The binder covers a largely hydrophobic surface of a DUF3515 domain-containing protein from Streptomyces, made up of an exposed strand edge, the neighbouring face of the sheet and the start of a helix. All structures and outcomes here are computed, so any statement about binding is a prediction from a modelled interface rather than a measurement.

Target sequence: MTAAALSLLAMAGPAACTSSSGLPEPEPPAPEGEAARACRSLYAALPEHIEDQPRRPLSEETEYAAAWGDPSITLRCGTGRPAVLDPAGGEYNPAADAVVVNDVAWLAEERPDGYRFTTTERTVWVEVTVARELAPEVSVLVDLAAPVAEHIPLDPLWESYYDDDGAQDGADAGDGRRHAPGG

The starting design, a 67-residue minibinder, is the first baseline: ESEIKLEKTDEKIGDYYIYQLTYKVNENIIIFPIAIKEDENDYEFDSFAFSEEAKEEIKKAIKEYLK

Here is the predicted structure of the unmutated complex.
């Protein structure tokens, strides 16, 4: 590995002593087809402020990632399956926590620097990372619920589950275990 | 103006029953699981990093439910 700029960009060294609250700039995913169209549609609808944190430009122009603050909030649209939801991976956790905010279900993962939320039950993985000092972290999802629900389709299997008027409040949110029907 | 509802699920992990907590605040609805050990009035309420005020409201609602 030519650990050139990339390995040094993941700096855990001296910079942590001077400004421990900023998140790394998000690396844009590369979705294709319908996922890319959904992500572009979401990107166009993203708010200019979340929790009073202003939108900030990224170092490279993209429609698949966004940031707010310095950054205290980041979004990546069109990621891969979260490692904790990958049964073949060493980080698989079938008891991973979940939260539903205004009809959008998320996997919630605690990190040393805050929380990472990834949509579940949707056709596209949308990852939102919130810095710990921006508590309450779940409030960020309040501002994102409407654009995500409108622009990132519910997985068809979950659509039939919820549209039958026997509606389930964030199915499986109670046990924290998520079995994606195929994402 | 907040509203908290607890609904017991069929899930149990160890000595804890899993409940669905619905937290309604300012027209928003947040739903998440909590684990409650009813026999000892012990509960594990988590780490979604709610504000301290929201955490205290949730703890109070759990205490009222367990009475």
């Amino acid at each position: 590995m030519t650990a050139a700029a990339l390995s040094l960009l993941a700096m855990a060294g001296p910079a942590a002593c001077t400004s421990s609250s900023g998140l790394p700039e998000p690396e844009p995913p590369a979705p294709e087809g319908e996922a890319a169209r959904a992500c572009r549609s979401l990107y166009a609808a993203l708010p200019e402020h979340i929790e009073d944190q202003p939108r900030r430009p990224l170092s490279e122009e993209t429609e698949y990632a966004a940031a707010w603050g310095d950054p205290s909030i980041t979004l990546r649209c069109g990621t891969g399956r979260p490692a904790v939801l990958d049964p073949a991976g060493g980080e698989y956790n079938p008891a991973a926590d979940a939260v539903v905010v205004n009809d959008v279900a998320w996997l919630a993962e605690e990190r040393p620097d805050g929380y990472r939320f990834t949509t579940t039950e949707r056709t596209v993985w949308v990852e939102v990372t919130v810095a710990r000092e921006l508590a309450p972290e779940v409030s960020v999802l309040v501002d994102l619920a409407a654009p995500v629900a409108e622009h990132i389709p519910l997985d068809p299997l979950w659509e039939s589950y919820y549209d039958d008027d026997g509606a389930q409040d964030g199915a499986d949110a109670g046990d924290g275990r998520r079995h994606a029907p195929g994402g | 103006e907040s509203e908290i509802k607890l609904e017991k699920t069929d899930e149990k992990i160890g000595d804890y029953y899993i409940y669905q907590l619905t937290y309604k605040v300012n027209e928003n609805i947040i739903i998440f699981p909590i684990a409650i050990k009813e026999d000892e009035n012990d509960y594990e309420f988590d780490s979604f990093a709610f504000s301290e005020e929201a955490k205290e409201e949730i703890k109070k609602a759990i205490k009222e439910y367990l009475k």

The binder's fourth strand pairs with the target's edge, with backbone hydrogen bonds from I29 to target N102 and from I31 to target V100. Beside them, binder N28 hydrogen-bonds to N102 and touches V142, while binder I30 rests on V138. A binder loop, residues 46 to 51, runs across the target from D97 to P136.

## T9G/I13M

Binder T9, in a loop, and I13, in the second strand, have no lasting contact with the target. The mutant scores level with the baseline and is not kept. M13 reaches target A95, and binder F48 trades target D97 for Y115, with no evident net benefit.

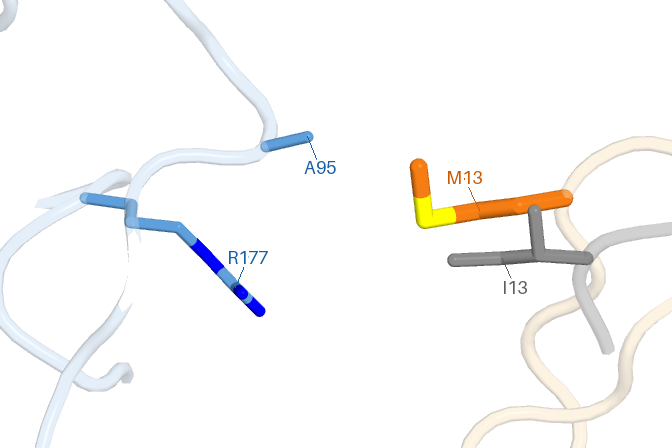
I13M near target A95 and R177, with the old side chain in gray, the new one in orange and target residues in blue. Each close-up shows one of several predicted models, with close polar atoms joined by dashes; the discussion ignores those that don't recur across predictions.

## A49L

In the binder's loop, A49 lies against target Y115 and E137 and shares a backbone hydrogen bond with E137. With leucine here, the design scores above the baseline and replaces it.

The binder resettles: L49 contacts target V99, F117 and V138, and its backbone bond moves to V138. Leucine probably fills a hydrophobic recess that alanine is too short to reach. F48 again exchanges D97 for Y115, but that change brought no gain in the previous mutant.

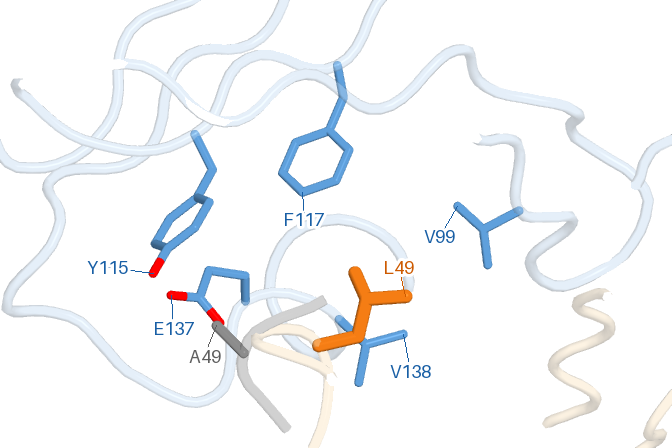
A49L with target V99, Y115, F117, E137 and V138.

## F50Y

The next loop residue, F50, rests on target V138. Tyrosine scores below the baseline, so phenylalanine stays. Y50 still touches V138, although the binder sits differently. The contacts reveal no clear cause, but the added hydroxyl may be costly to bury beside a valine.

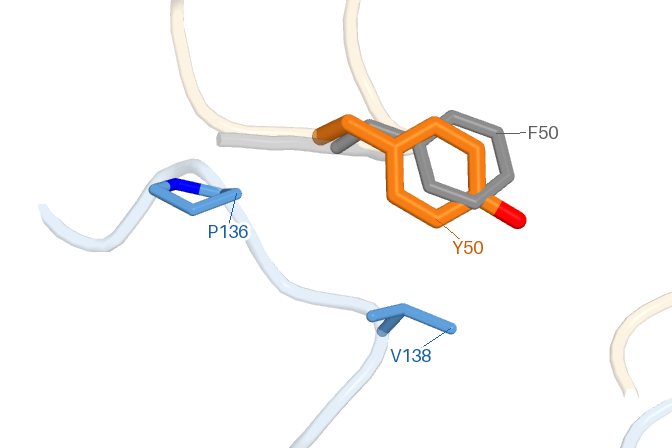
F50Y beside target P136 and V138.

## D46A/S51G

These mutations flank the same loop. Binder D46 holds no stable contact in the baseline, though it lay near target D97 in the starting design, and S51 only grazes target P136. The pair scores above the baseline and is carried forward.

The binder shifts, bringing A46 against D97, while G51 stays at the fringe of P136. Removing a negative charge near an aspartate may relieve repulsion, and glycine may let the loop settle more easily. Neither mutation is tested alone, so the credit cannot be divided.

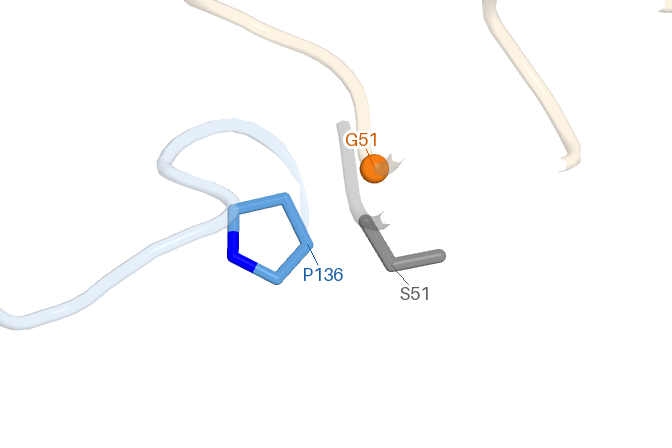
S51G next to target P136.

## E1G/Q20R/N41K/K63E

Binder E1 is at the N terminus, Q20 in the third strand, N41 in the fifth and K63 in the helix, and none holds on to the target. Scoring above the baseline, this mutant takes its place with all four mutations.

Only R20 gains a contact, with target D175. Arginine suits an acidic neighbour, and the set as a whole makes the binder less negative toward an acidic target. Either effect could contribute, but no single mutation is isolated.

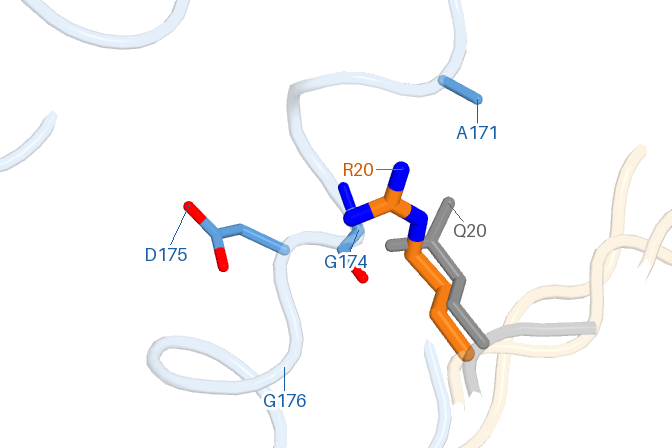
Q20R with target A171, G174, D175 and G176.

## F32Y

F32, in the binder's pairing strand, leans on target V99. The tyrosine mutant scores far below the baseline and is discarded.

Y32 keeps V99 and adds A98, yet binder A46 loses target D97 and binder F50 loses target V138. A plausible reading is that the hydroxyl fits poorly against the target strand and unseats the binder's loop. An extra local contact can thus accompany a much poorer predicted interface.

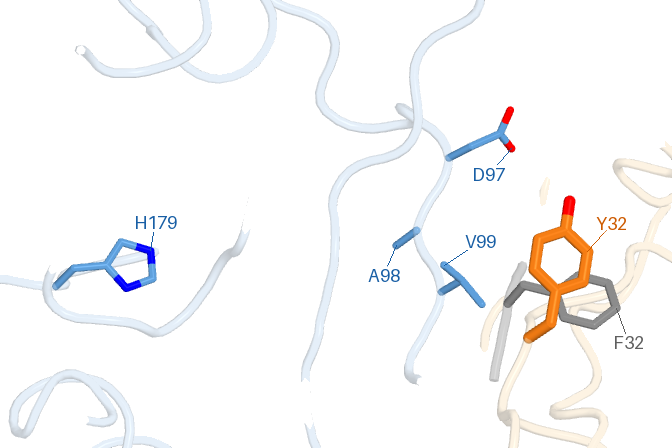
F32Y among target D97, A98, V99 and H179.

## E27G

Binder E27, in the loop before the pairing strand, brushes target N102. Glycine scores about the same, leaving the baseline unchanged. The faint contact disappears, which suggests that it contributes little.

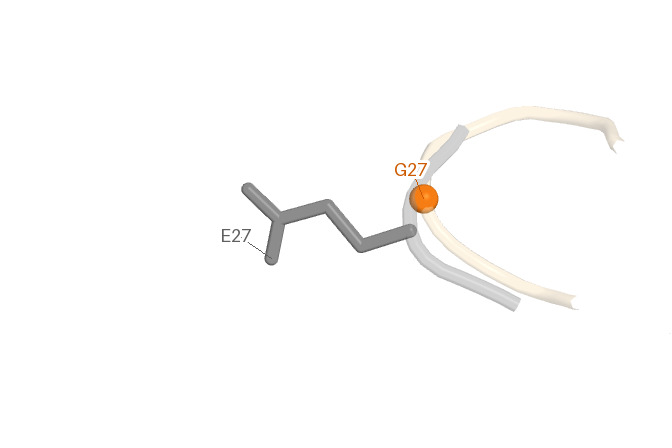
E27G, with no target residue near enough to draw.

## N26G/K67Q

Neither loop residue N26 nor the binder's C-terminal K67 engages the target. The mutant ties with the baseline and is set aside. G26 and Q67 also stay clear, which probably explains the indifference.

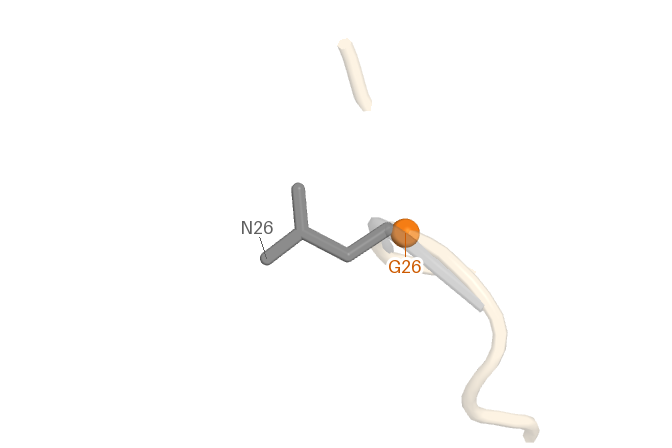
N26G, with no target residue close enough to show.

## S47E

S47 belongs to the binder's interface loop but has no persistent target partner. Glutamate scores neither above nor below the baseline, and serine remains. E47 finds no partner either, so a negative charge seems tolerable where it does not meet the target.

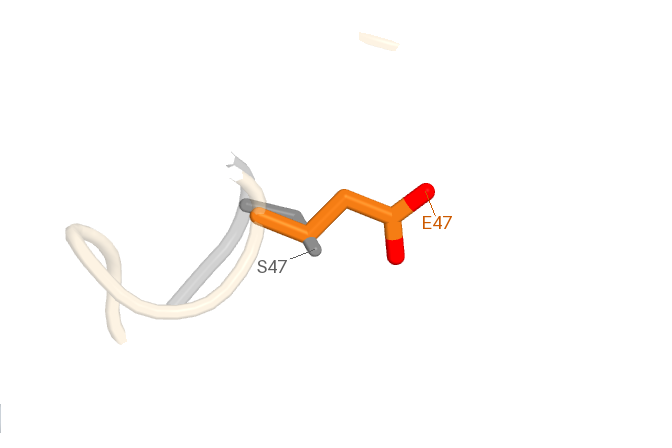
S47E, with no target residue within drawing range.

## I31D/G51M

Binder I31 pairs its backbone with target V100 and also touches G174 in the baseline, while G51 skims P136. Together the mutations score below the baseline and are dropped.

D31 retains the backbone bond but loses G174, and M51 presses more fully on P136. Aspartate is a poor strand former and brings charge to a nonpolar contact, while methionine might crowd the end of the loop. Either could account for the decline.

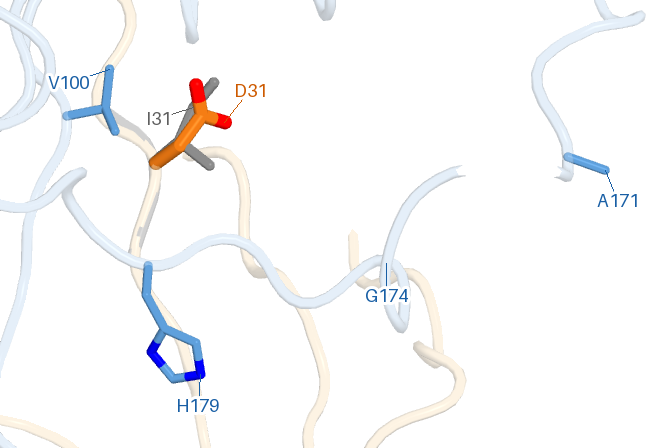
I31D with target V100, A171, G174 and H179.

## I13E/E56N

Binder I13 now lightly touches target A95, and E56 in the helix has no target partner. This mutant scores on a par with the baseline and is not adopted.

E13 remains marginal to A95, and N56 makes no contact. Binder F32 loses target V99 without apparent cost, a hint that the earlier penalty for tyrosine reflects poor fit more than a need for that contact.

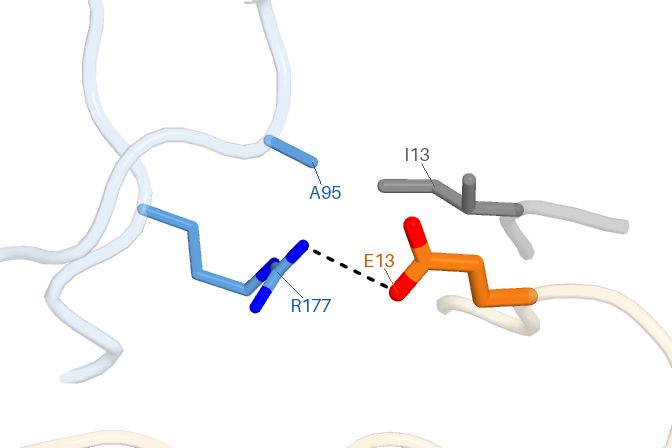
I13E near target A95 and R177.

## K67Q

The C-terminal mutation returns alone, replacing a binder lysine that lies free of the target. It scores much as the baseline does, so lysine stays. Q67 is equally detached, consistent with the earlier double mutant.

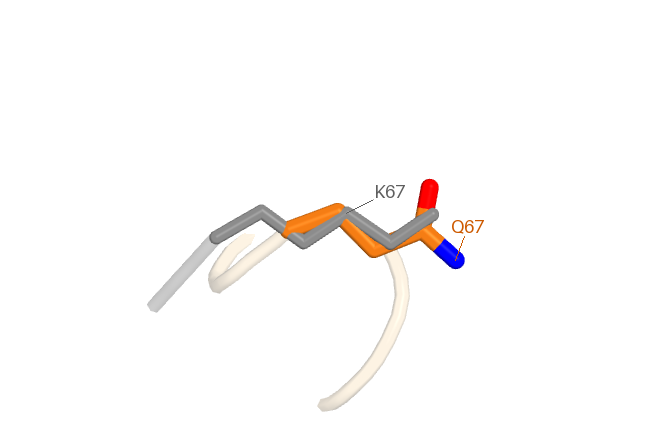
K67Q, with no target residue near enough to appear.

## E11V/N28Q/I29T/I31W

Binder E11, in the second strand, grazes target R177. The other three positions lie in the pairing strand, where N28 meets target N102 and V142, I29 bonds to N102, and I31 meets V100 and G174. The combination scores far below the baseline and is rejected.

Q28 and T29 preserve their predecessors' contacts, and V11 loses R177. W31 keeps the backbone bond but lies against V100 instead of G174. Tryptophan may be too bulky here, although four simultaneous mutations leave the cause uncertain. Retaining the hydrogen bonds is evidently not sufficient.

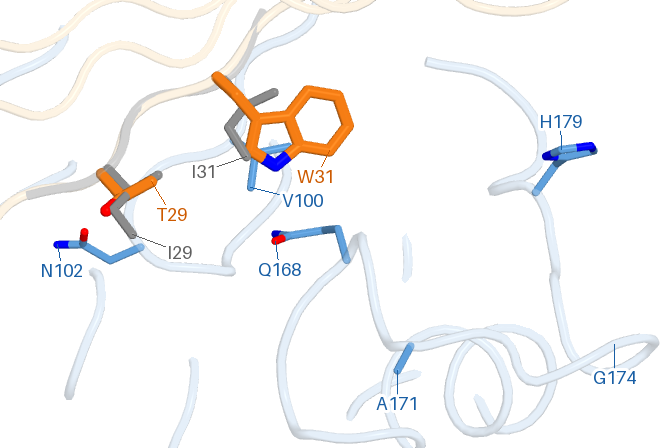
I31W and I29T with target V100, N102, Q168, A171, G174 and H179.

## D42E

D42, in the binder's fifth strand, makes no regular contact with the target. The mutant's score matches that of the baseline, which stands. E42 keeps the charge and remains outside the interface, so little change is to be expected.

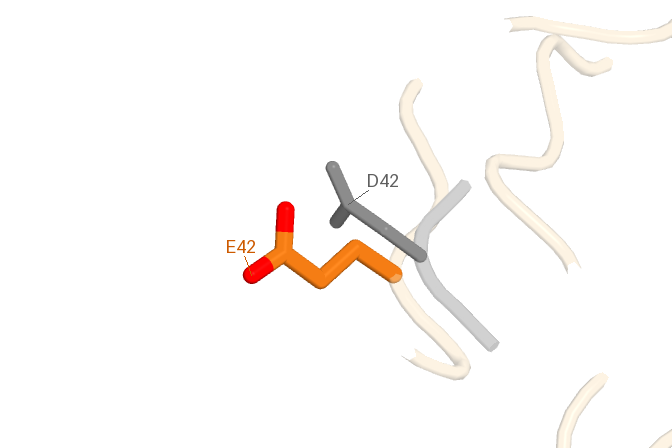
D42E, with no target residue close enough to draw.

## F48W

Binder F48 now lies across target A108, Y115 and F117. Tryptophan scores alongside the baseline and is not carried forward. W48 keeps all three partners and adds E109. This part of the sheet appears to have room for a larger ring without rewarding it.

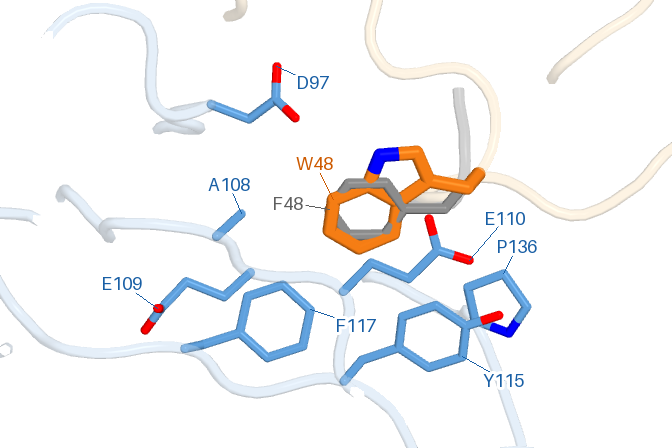
F48W with target D97, A108, E109, E110, Y115, F117 and P136.

## I29T/K55L

Binder I29 hydrogen-bonds to target N102 through its backbone, whereas K55 in the helix has no hold on the target. The pair scores even with the baseline, which is retained.

T29 makes the same bonds, and L55 gains nothing. Threonine, like isoleucine, is β-branched and suits a strand. Its tolerance here suggests that the earlier quadruple mutant suffered mainly from E11V, N28Q, I31W or their combination.

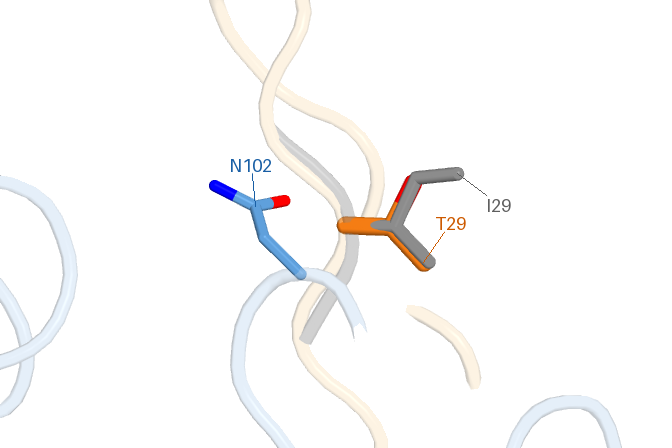
I29T beside target N102.

## The resulting design

The best design carries E1G/Q20R/N41K/D46A/A49L/S51G/K63E: GSEIKLEKTDEKIGDYYIYRLTYKVNENIIIFPIAIKEDEKDYEFASFLFGEEAKEEIKKAIEEYLK

It scores far above the starting design, and its interface is predicted with confidence. One like-charge pairing is present, between binder E7 and target D169, and no mutant tests it.

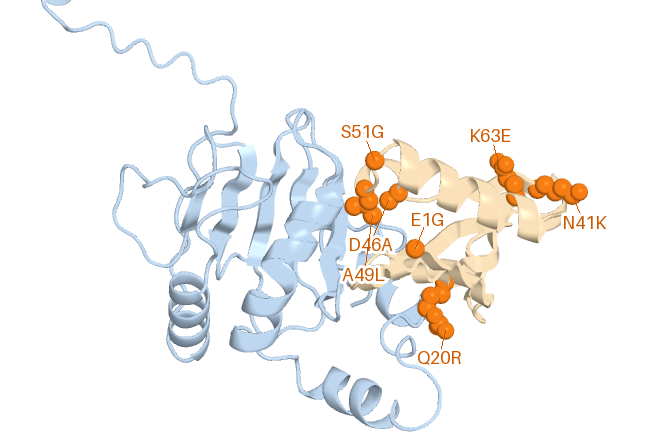
The final complex, with the target in pale blue, the binder in pale orange and side chains that differ from the start as orange spheres.

## What the target wants

The predictions favor a binder strand paired with target V100 and N102, next to a loop that covers the hydrophobic surface. In the strand, N28 supplies a hydrogen bond, I30 covers target V138, and position 29 accepts isoleucine or threonine. Isoleucine at 31 and phenylalanine at 32 are the best-supported choices.

In the loop, the clearest single gain comes from leucine at 49, reaching target V99 and F117. Position 48 takes either phenylalanine or tryptophan over A108, Y115 and F117, and position 50 prefers phenylalanine against V138. Small uncharged residues at 46 and 51, and arginine at 20 near target D175, belong to favored combinations, though their separate effects are unknown.

The predictions disfavor tyrosine at 50 and especially at 32. Aspartate or tryptophan at 31 and methionine at 51 also warrant caution, although each appears only alongside other mutations. Mutants confined to positions outside the interface leave predicted binding essentially unchanged.